The target is a bacterial RuvB C-terminal winged helix domain-containing protein.

Target sequence: MLEIDKKGLDSMDRKIIQAITHKFGGGPVGLKTLAMVVSEEPDTIEEVYEPYLIREGLINRTPKGRIATTLLYEYLNETPPPSLQQKLGF

Starting minibinder sequence: SDVYERHARLFNEVAREVGKDPKFRKEIKDLREYFDLKGEAIMEVMEENGKFDPDNPEIFINFFVDSVDELDPDLVRKFKRVLRRRLQ

In silico complex, binder last:
């Protein structure tokens, strides 16, 4: 049975975004590290989950890895960490 | 932590040596900055997942270098070679 929240994110999507925001302060976090945190194969994260998260503007890729966006923190109804707030103009 | 500091010292020694090569200097600088920001968090994730060996720095340091998405493969190979030599 698929569990999908009101905004179309399933439980693995939420694990991914929460790892980036809560464990890594908004990132950047590389694919190998992210895969370890959410206990999933790197290819599955990159091919199955990330395209939607990137298309919806919730995360972006950088050369070092994935970062959270302002929209992601709004989606989570959370305040970005202080260092990220300085970069995003909060 | 004392364990993290020992691993970080070795990481920085290897980075300094690899960075002497002008073609890697900029990318090594970026790698060291990322290590300063995220190295301890990555080590903690490895500990939580049973993938960390405090007595073998090659495990953490190789994982860290391998976890940076767009690192030059030639830099990675040299970094790992220098690391291995210093541990022999």
């Amino acid at each position: 049975m698929l569990e999908i929240d009101k905004k179309g994110l399933d439980s693995m999507d939420r694990k991914i975004i929460q790892a980036i925001t809560h464990k890594f302060g908004g990132g950047p976090v590389g694919l190998k590290t992210l895969a370890m945190v959410v206990s999933e194969e790197p290819d599955t994260i990159e091919e199955v989950y990330e395209p939607y998260l990137i298309r919806e503007g919730l995360i972006n890729r950088t050369p070092k890895g994935r970062i959270a966006t302002t929209l992601l923190y709004e989606y989570l109804n959370e305040t970005p960490p202080p260092s990220l707030q300085q970069k995003l103009g909060f | 932590s004392d364990v993290y500091e020992r691993h970080a010292r070795l990481f920085n020694e290897v980075a300094r040596e690899v960075g002497k090569d002008p073609k890697f200097r900029k990318e090594i600088k970026d790698l060291r900055e990322y290590f300063d920001l995220k190295g301890e968090a990555i080590m903690e994730v490895m500990e939580e997942n049973g993938k960390f060996d405090p007595d073998n720095p090659e495990i953490f340091i190789n994982f860290f270098v391998d976890s940076v998405d767009e690192l030059d493969p030639d830099l990675v190979r040299k970094f790992k070679r220098v690391l291995r030599r210093r541990l022999q």

All structures and all shifts in binding described here are computed predictions, and none has been confirmed by measurement.

In the first step, the binder change E70K makes predicted binding weaker than that of the starting sequence, which remains the working design. E70 lies in a binder loop, where it rests against target P63 and forms a backbone-to-backbone hydrogen bond with it. Lysine keeps the packing but loses the bond. It also brings positive charge near target K64 and R66, which may be unfavorable.

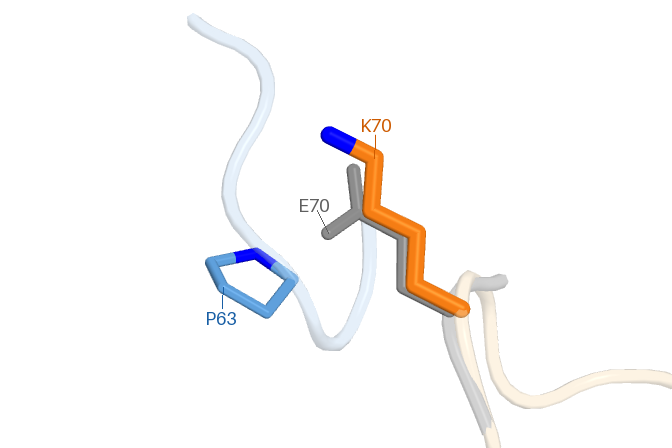
E70K is shown beside target P63, with the old side chain in gray, the new one in orange and the target in blue. Only one of the repeated predictions is pictured each time, with dashes for its possible hydrogen bonds; some don't hold up in repeat predictions, and the text doesn't count them.

With E48S and S67E, the modelled association with the target seems to deteriorate, and both changes are dropped. E48, in the binder's second helix, forms a salt bridge with target K23, while S67, in the third helix, only grazes target residues 30 to 33 and K64. The variant cannot be placed reliably on the target. Serine cannot supply the salt bridge and glutamate may crowd position 67, but their effects are not separated.

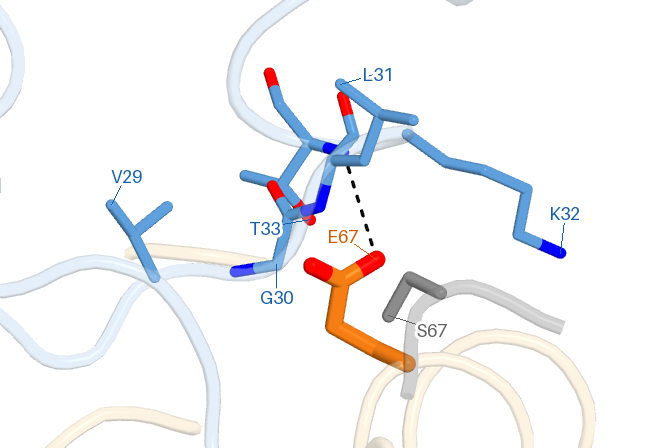
S67E is shown with target V29, G30, L31, K32 and T33.

The Y34Q change severely compromises predicted affinity and is discarded. Y34, in the second helix, hydrogen-bonds to the backbone of target P28 and lies against both P28 and K64. The glutamine variant yields no dependable model of the complex. Glutamine can also donate a hydrogen bond, so the loss suggests that the reach and flat aromatic surface of tyrosine matter here.

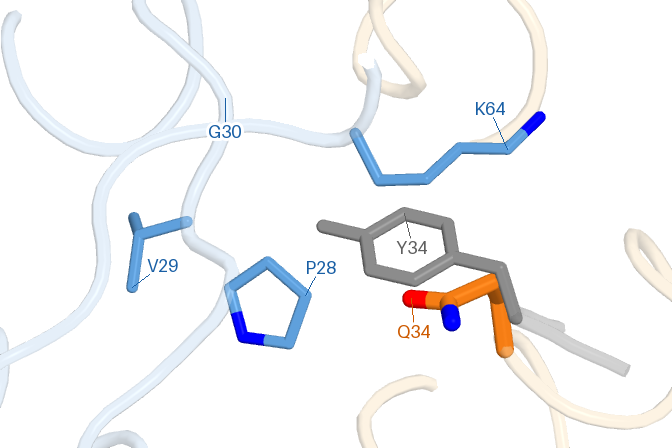
Y34Q is shown with target P28, V29, G30 and K64.

The net effect of A41Y and D66E is to reduce computed binding sharply, so the working design stands. A41, in the second helix, sits against target F24, and D66, in the third, pairs with target K32. The new contacts are uncertain because the binder finds no clear placement. Glutamate preserves the charge at 66, whereas tyrosine adds a large ring where a methyl group fits, making crowding at 41 a plausible but unproven cause.

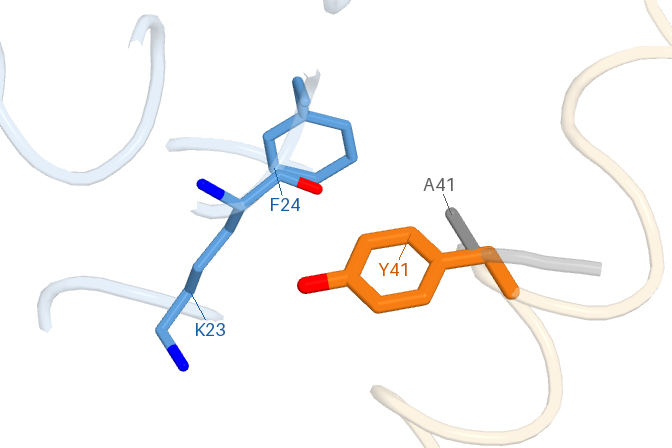
A41Y is shown with target K23 and F24.

Assessed with Y34R and A41K, the binder falls far short of the working design in predicted binding, and neither change is kept. The tyrosine that meets target P28 and K64 and the alanine that meets target F24 both become long, positively charged residues, and no trustworthy arrangement emerges. Such side chains are probably ill suited to nonpolar contacts flanked by the target's own lysines.

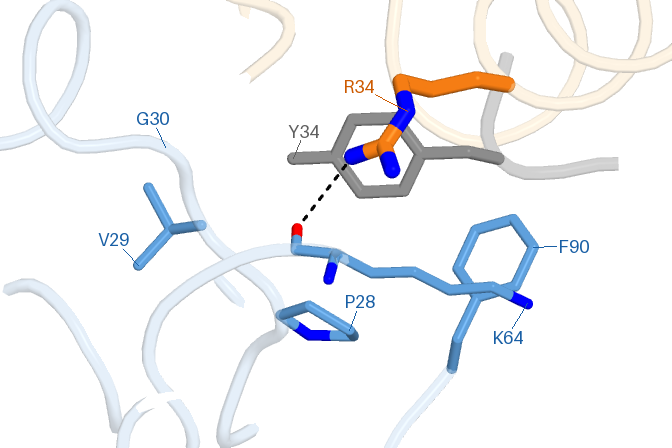
Y34R is shown with target P28, V29, G30, K64 and F90.

The E48D, N49L and D69E variant should bind the target less avidly than the working design, according to the prediction, and is set aside. The shorter D48 no longer bridges to target K23, while L49 lies against target M36 much as asparagine does. In the binder loop, E69 retains the aspartate's hydrogen bond to the target L31 backbone and its salt bridge with R66, and adds a bridge to R61 and packing against G30 and K64. However, binder V68 loses its contact with target K64, and binder E70 its backbone bond with P63. The losses appear to outweigh the gains.

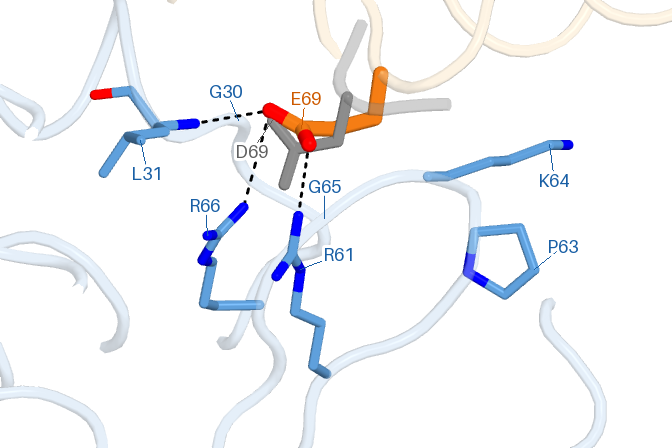
D69E is shown with target G30, L31, R61, P63, K64, G65 and R66.

Together, V45A and D69S make predicted binding about the same, and the working design is unchanged. V45, in the second helix, fits against target F24, M36 and V37, which alanine only brushes. S69 gives up the bond to target L31 and the bridge to R66, and binder Y34 and V68 both lose contact with target K64. The contacts do not explain why so much can be lost at no evident cost.

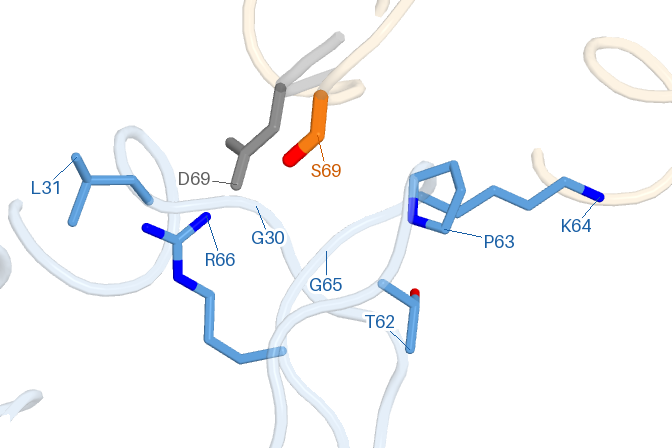
D69S is shown with target G30, L31, T62, P63, K64, G65 and R66.

With L37Q, the modelled association seems to improve, and this variant becomes the working design. Neither leucine nor glutamine at this second-helix position makes a persistent contact with the target. Elsewhere, binder I42 comes to rest against target F24, while binder D66 loses its salt bridge with K32. The benefit may be indirect, through a small shift in how the helix sits, but the contacts do not establish this.

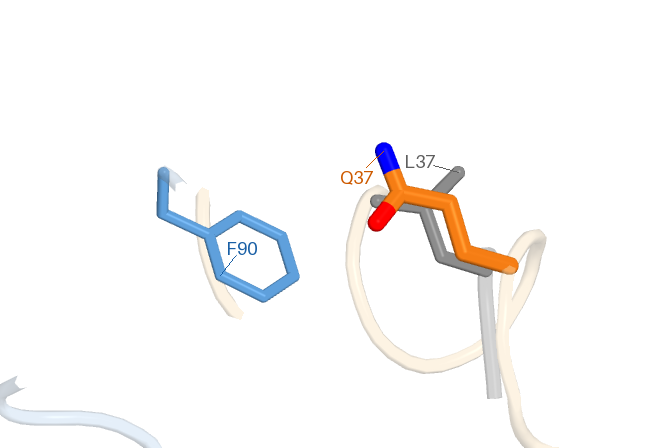
L37Q is shown with target F90.

The combination of Q37I, K51T and V68P greatly compromises predicted affinity and is not retained. It returns position 37 to a hydrophobic residue, shortens the loop lysine that lies against target M36, and puts proline in place of the loop valine that contacts target K64. The resulting complex is too uncertain to interpret. Proline could distort the loop that also carries binder D69 and E70, although any of the three changes may contribute.

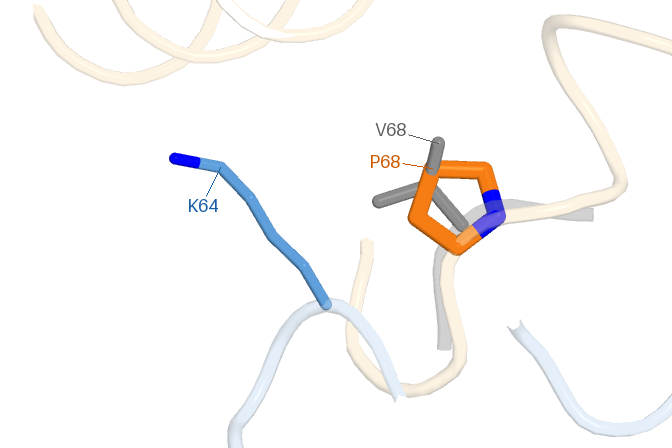
V68P is shown with target K64.

What K38A, I42F and V68L do together is reduce computed binding by a wide margin, and all three are dropped. K38, in the second helix, hydrogen-bonds to the backbones of target F24 and G27 and packs against both residues. Binder I42 also touches target F24, and V68 touches K64. No reliable binding mode is found for the variant. Alanine presumably leaves a gap at 38, while phenylalanine may be too bulky at 42.

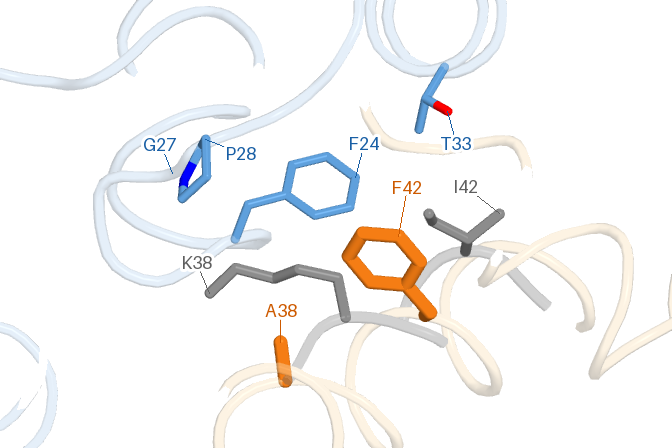
K38A and I42F are shown with target F24, G27, P28 and T33.

Assessed with I42V and D69Y, the binder is predicted to underperform the working design, which stays in place. The smaller V42 only skims target F24. Y69 forfeits the hydrogen bond to target L31 and the salt bridge with R66, and binder V68 loses its contact with K64. Because the earlier serine variant loses the same polar interactions without a clear penalty, tyrosine's bulk or the thinner packing at 42 may matter more.

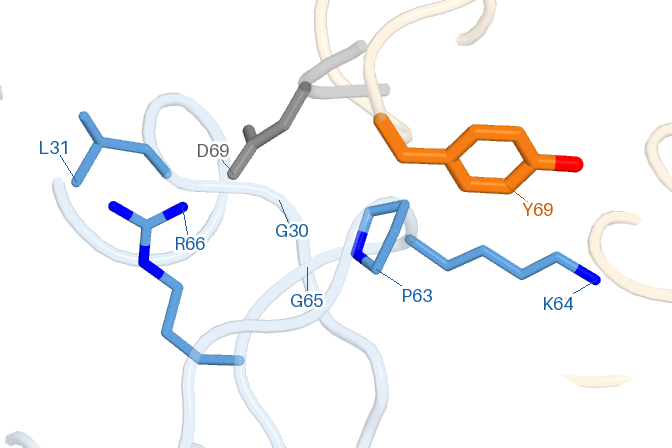
D69Y is shown with target G30, L31, P63, K64, G65 and R66.

The E48D and E70R variant is expected to bind less avidly than the working design and is discarded. Aspartate again fails to reach target K23. R70, like K70 before it, stays against target P63 without the backbone hydrogen bond, and binder K38 loses its packing against target F24. The result is consistent with a preference for glutamate's length at 48 and against positive charge at 70.

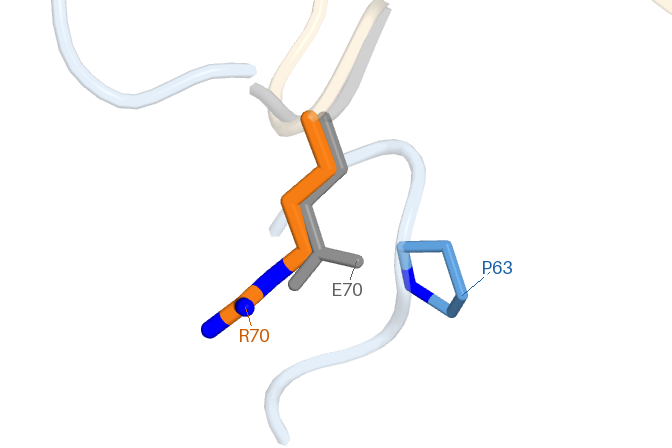
E70R is shown with target P63.

Together, R16E, K38M and E70D make predicted binding stronger, and all three enter the working design. Position 16, in the first helix, has no lasting target contact before or after. M38 gives up the lysine's hydrogen bonds but still lies along target F24 and G27. D70 keeps its contact with target P63 and loses the backbone bond, so that bond appears dispensable.

Elsewhere, binder Q37 gains a hydrogen bond to the target G27 backbone, S67 one to T33, and D69 a backbone bond with K64, while I42 eases away from target F24. The changes also make the binder more negative, which may suit this lysine- and arginine-rich surface, but none can be credited individually.

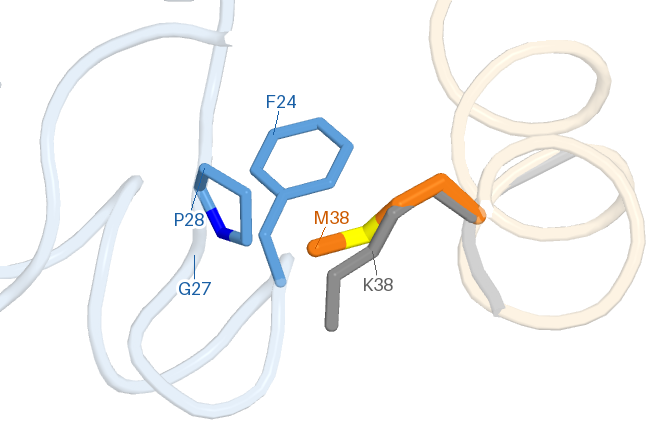
K38M is shown with target F24, G27 and P28.

With I42L and D66E, the modelled association seems to improve, and both changes are carried forward. L42 touches target F24 and T33 only lightly, as isoleucine does, and now also brushes M36. D66 merely rests against target K32, whereas the longer E66 restores the salt bridge. Binder D69 gains contact with target G30, while V45 loses contact with V37 and S67 its bond to T33. The restored bridge is a plausible source of the gain, and the result points to A41Y as the likelier problem in the earlier pairing with D66E.

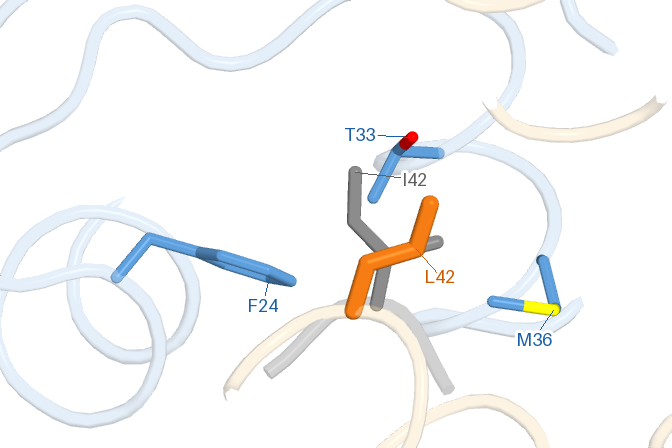
I42L is shown with target F24, T33 and M36.

The M46W, E66Q and D69N changes heavily compromise predicted affinity and are rejected. M46, in the second helix, lies against target M36. E66 pairs with target K32, and D69 pairs with R66 while bonding to the backbones of L31 and K64. The variant has no well-defined position on the target. The amides remove the charges needed for those salt bridges, and tryptophan may overfill the space beside target M36, but the causes cannot be disentangled.

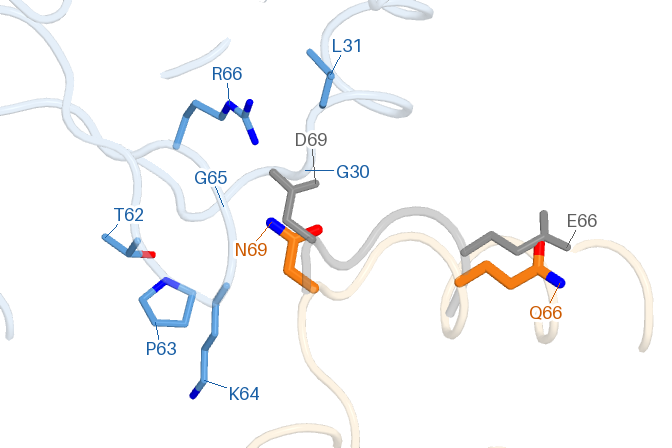
D69N and E66Q are shown with target G30, L31, T62, P63, K64, G65 and R66.

What the binder change F24Y does is leave computed binding essentially as it is, and it is not adopted. This second-helix residue, distinct from target F24, makes no sustained contact with the target as either phenylalanine or tyrosine. The added hydroxyl probably has nothing at the interface to act on.

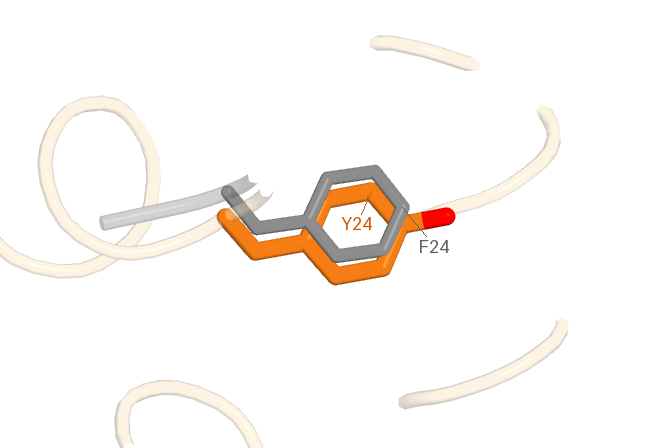
Binder F24Y is shown, with no target residue close enough to be drawn.

The best design overall carries R16E, L37Q, K38M, I42L, D66E and E70D. It is predicted to bind far better than the starting design, and its interface is modelled with confidence.

Final sequence: SDVYERHARLFNEVAEEVGKDPKFRKEIKDLREYFDQMGEALMEVMEENGKFDPDNPEIFINFFVESVDDLDPDLVRKFKRVLRRRLQ

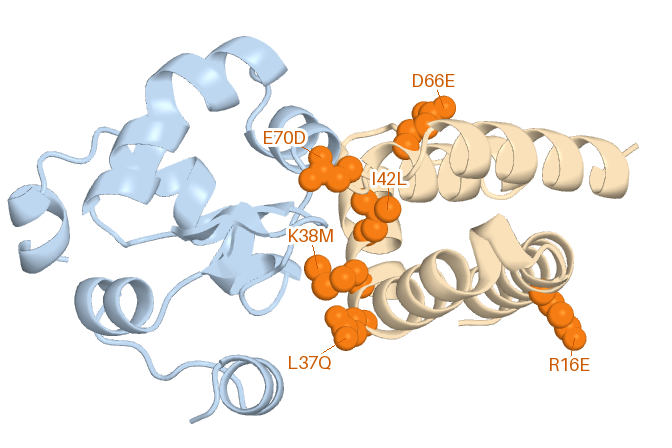
The final complex is shown with the target in pale blue, the binder in pale orange and the side chains that differ from the start as orange spheres.

The predictions favor a binder that covers the target's nonpolar patch with well-fitted side chains. Binder Y34 has the clearest individual support, with its ring against target P28 and K64 and a hydrogen bond to the P28 backbone. Target F24 is met by a long, uncharged M38, a small A41 and V45, with leucine nearby at 42. Target M36 is covered by binder M46, N49, K51 and F63, and target K64 also by binder V68. Glutamine is preferred to leucine at 37, where it hydrogen-bonds to target K87 in the final model.

Around this patch, the predictions favor acidic residues facing the target's basic ones: binder E48 toward K23, E66 toward K32 and D69 toward R66, with D70 beside P63. Position 69 may have some latitude, since a variant with serine there holds its ground. They disfavor glutamine at 34 and positive charge at 70. On the weaker evidence of combined changes, they also argue against arginine at 34, shortening 38 or 48, large side chains at 41, aromatic rings at 42, 46 or 69, replacing V68, and neutralizing 66 and 69 together.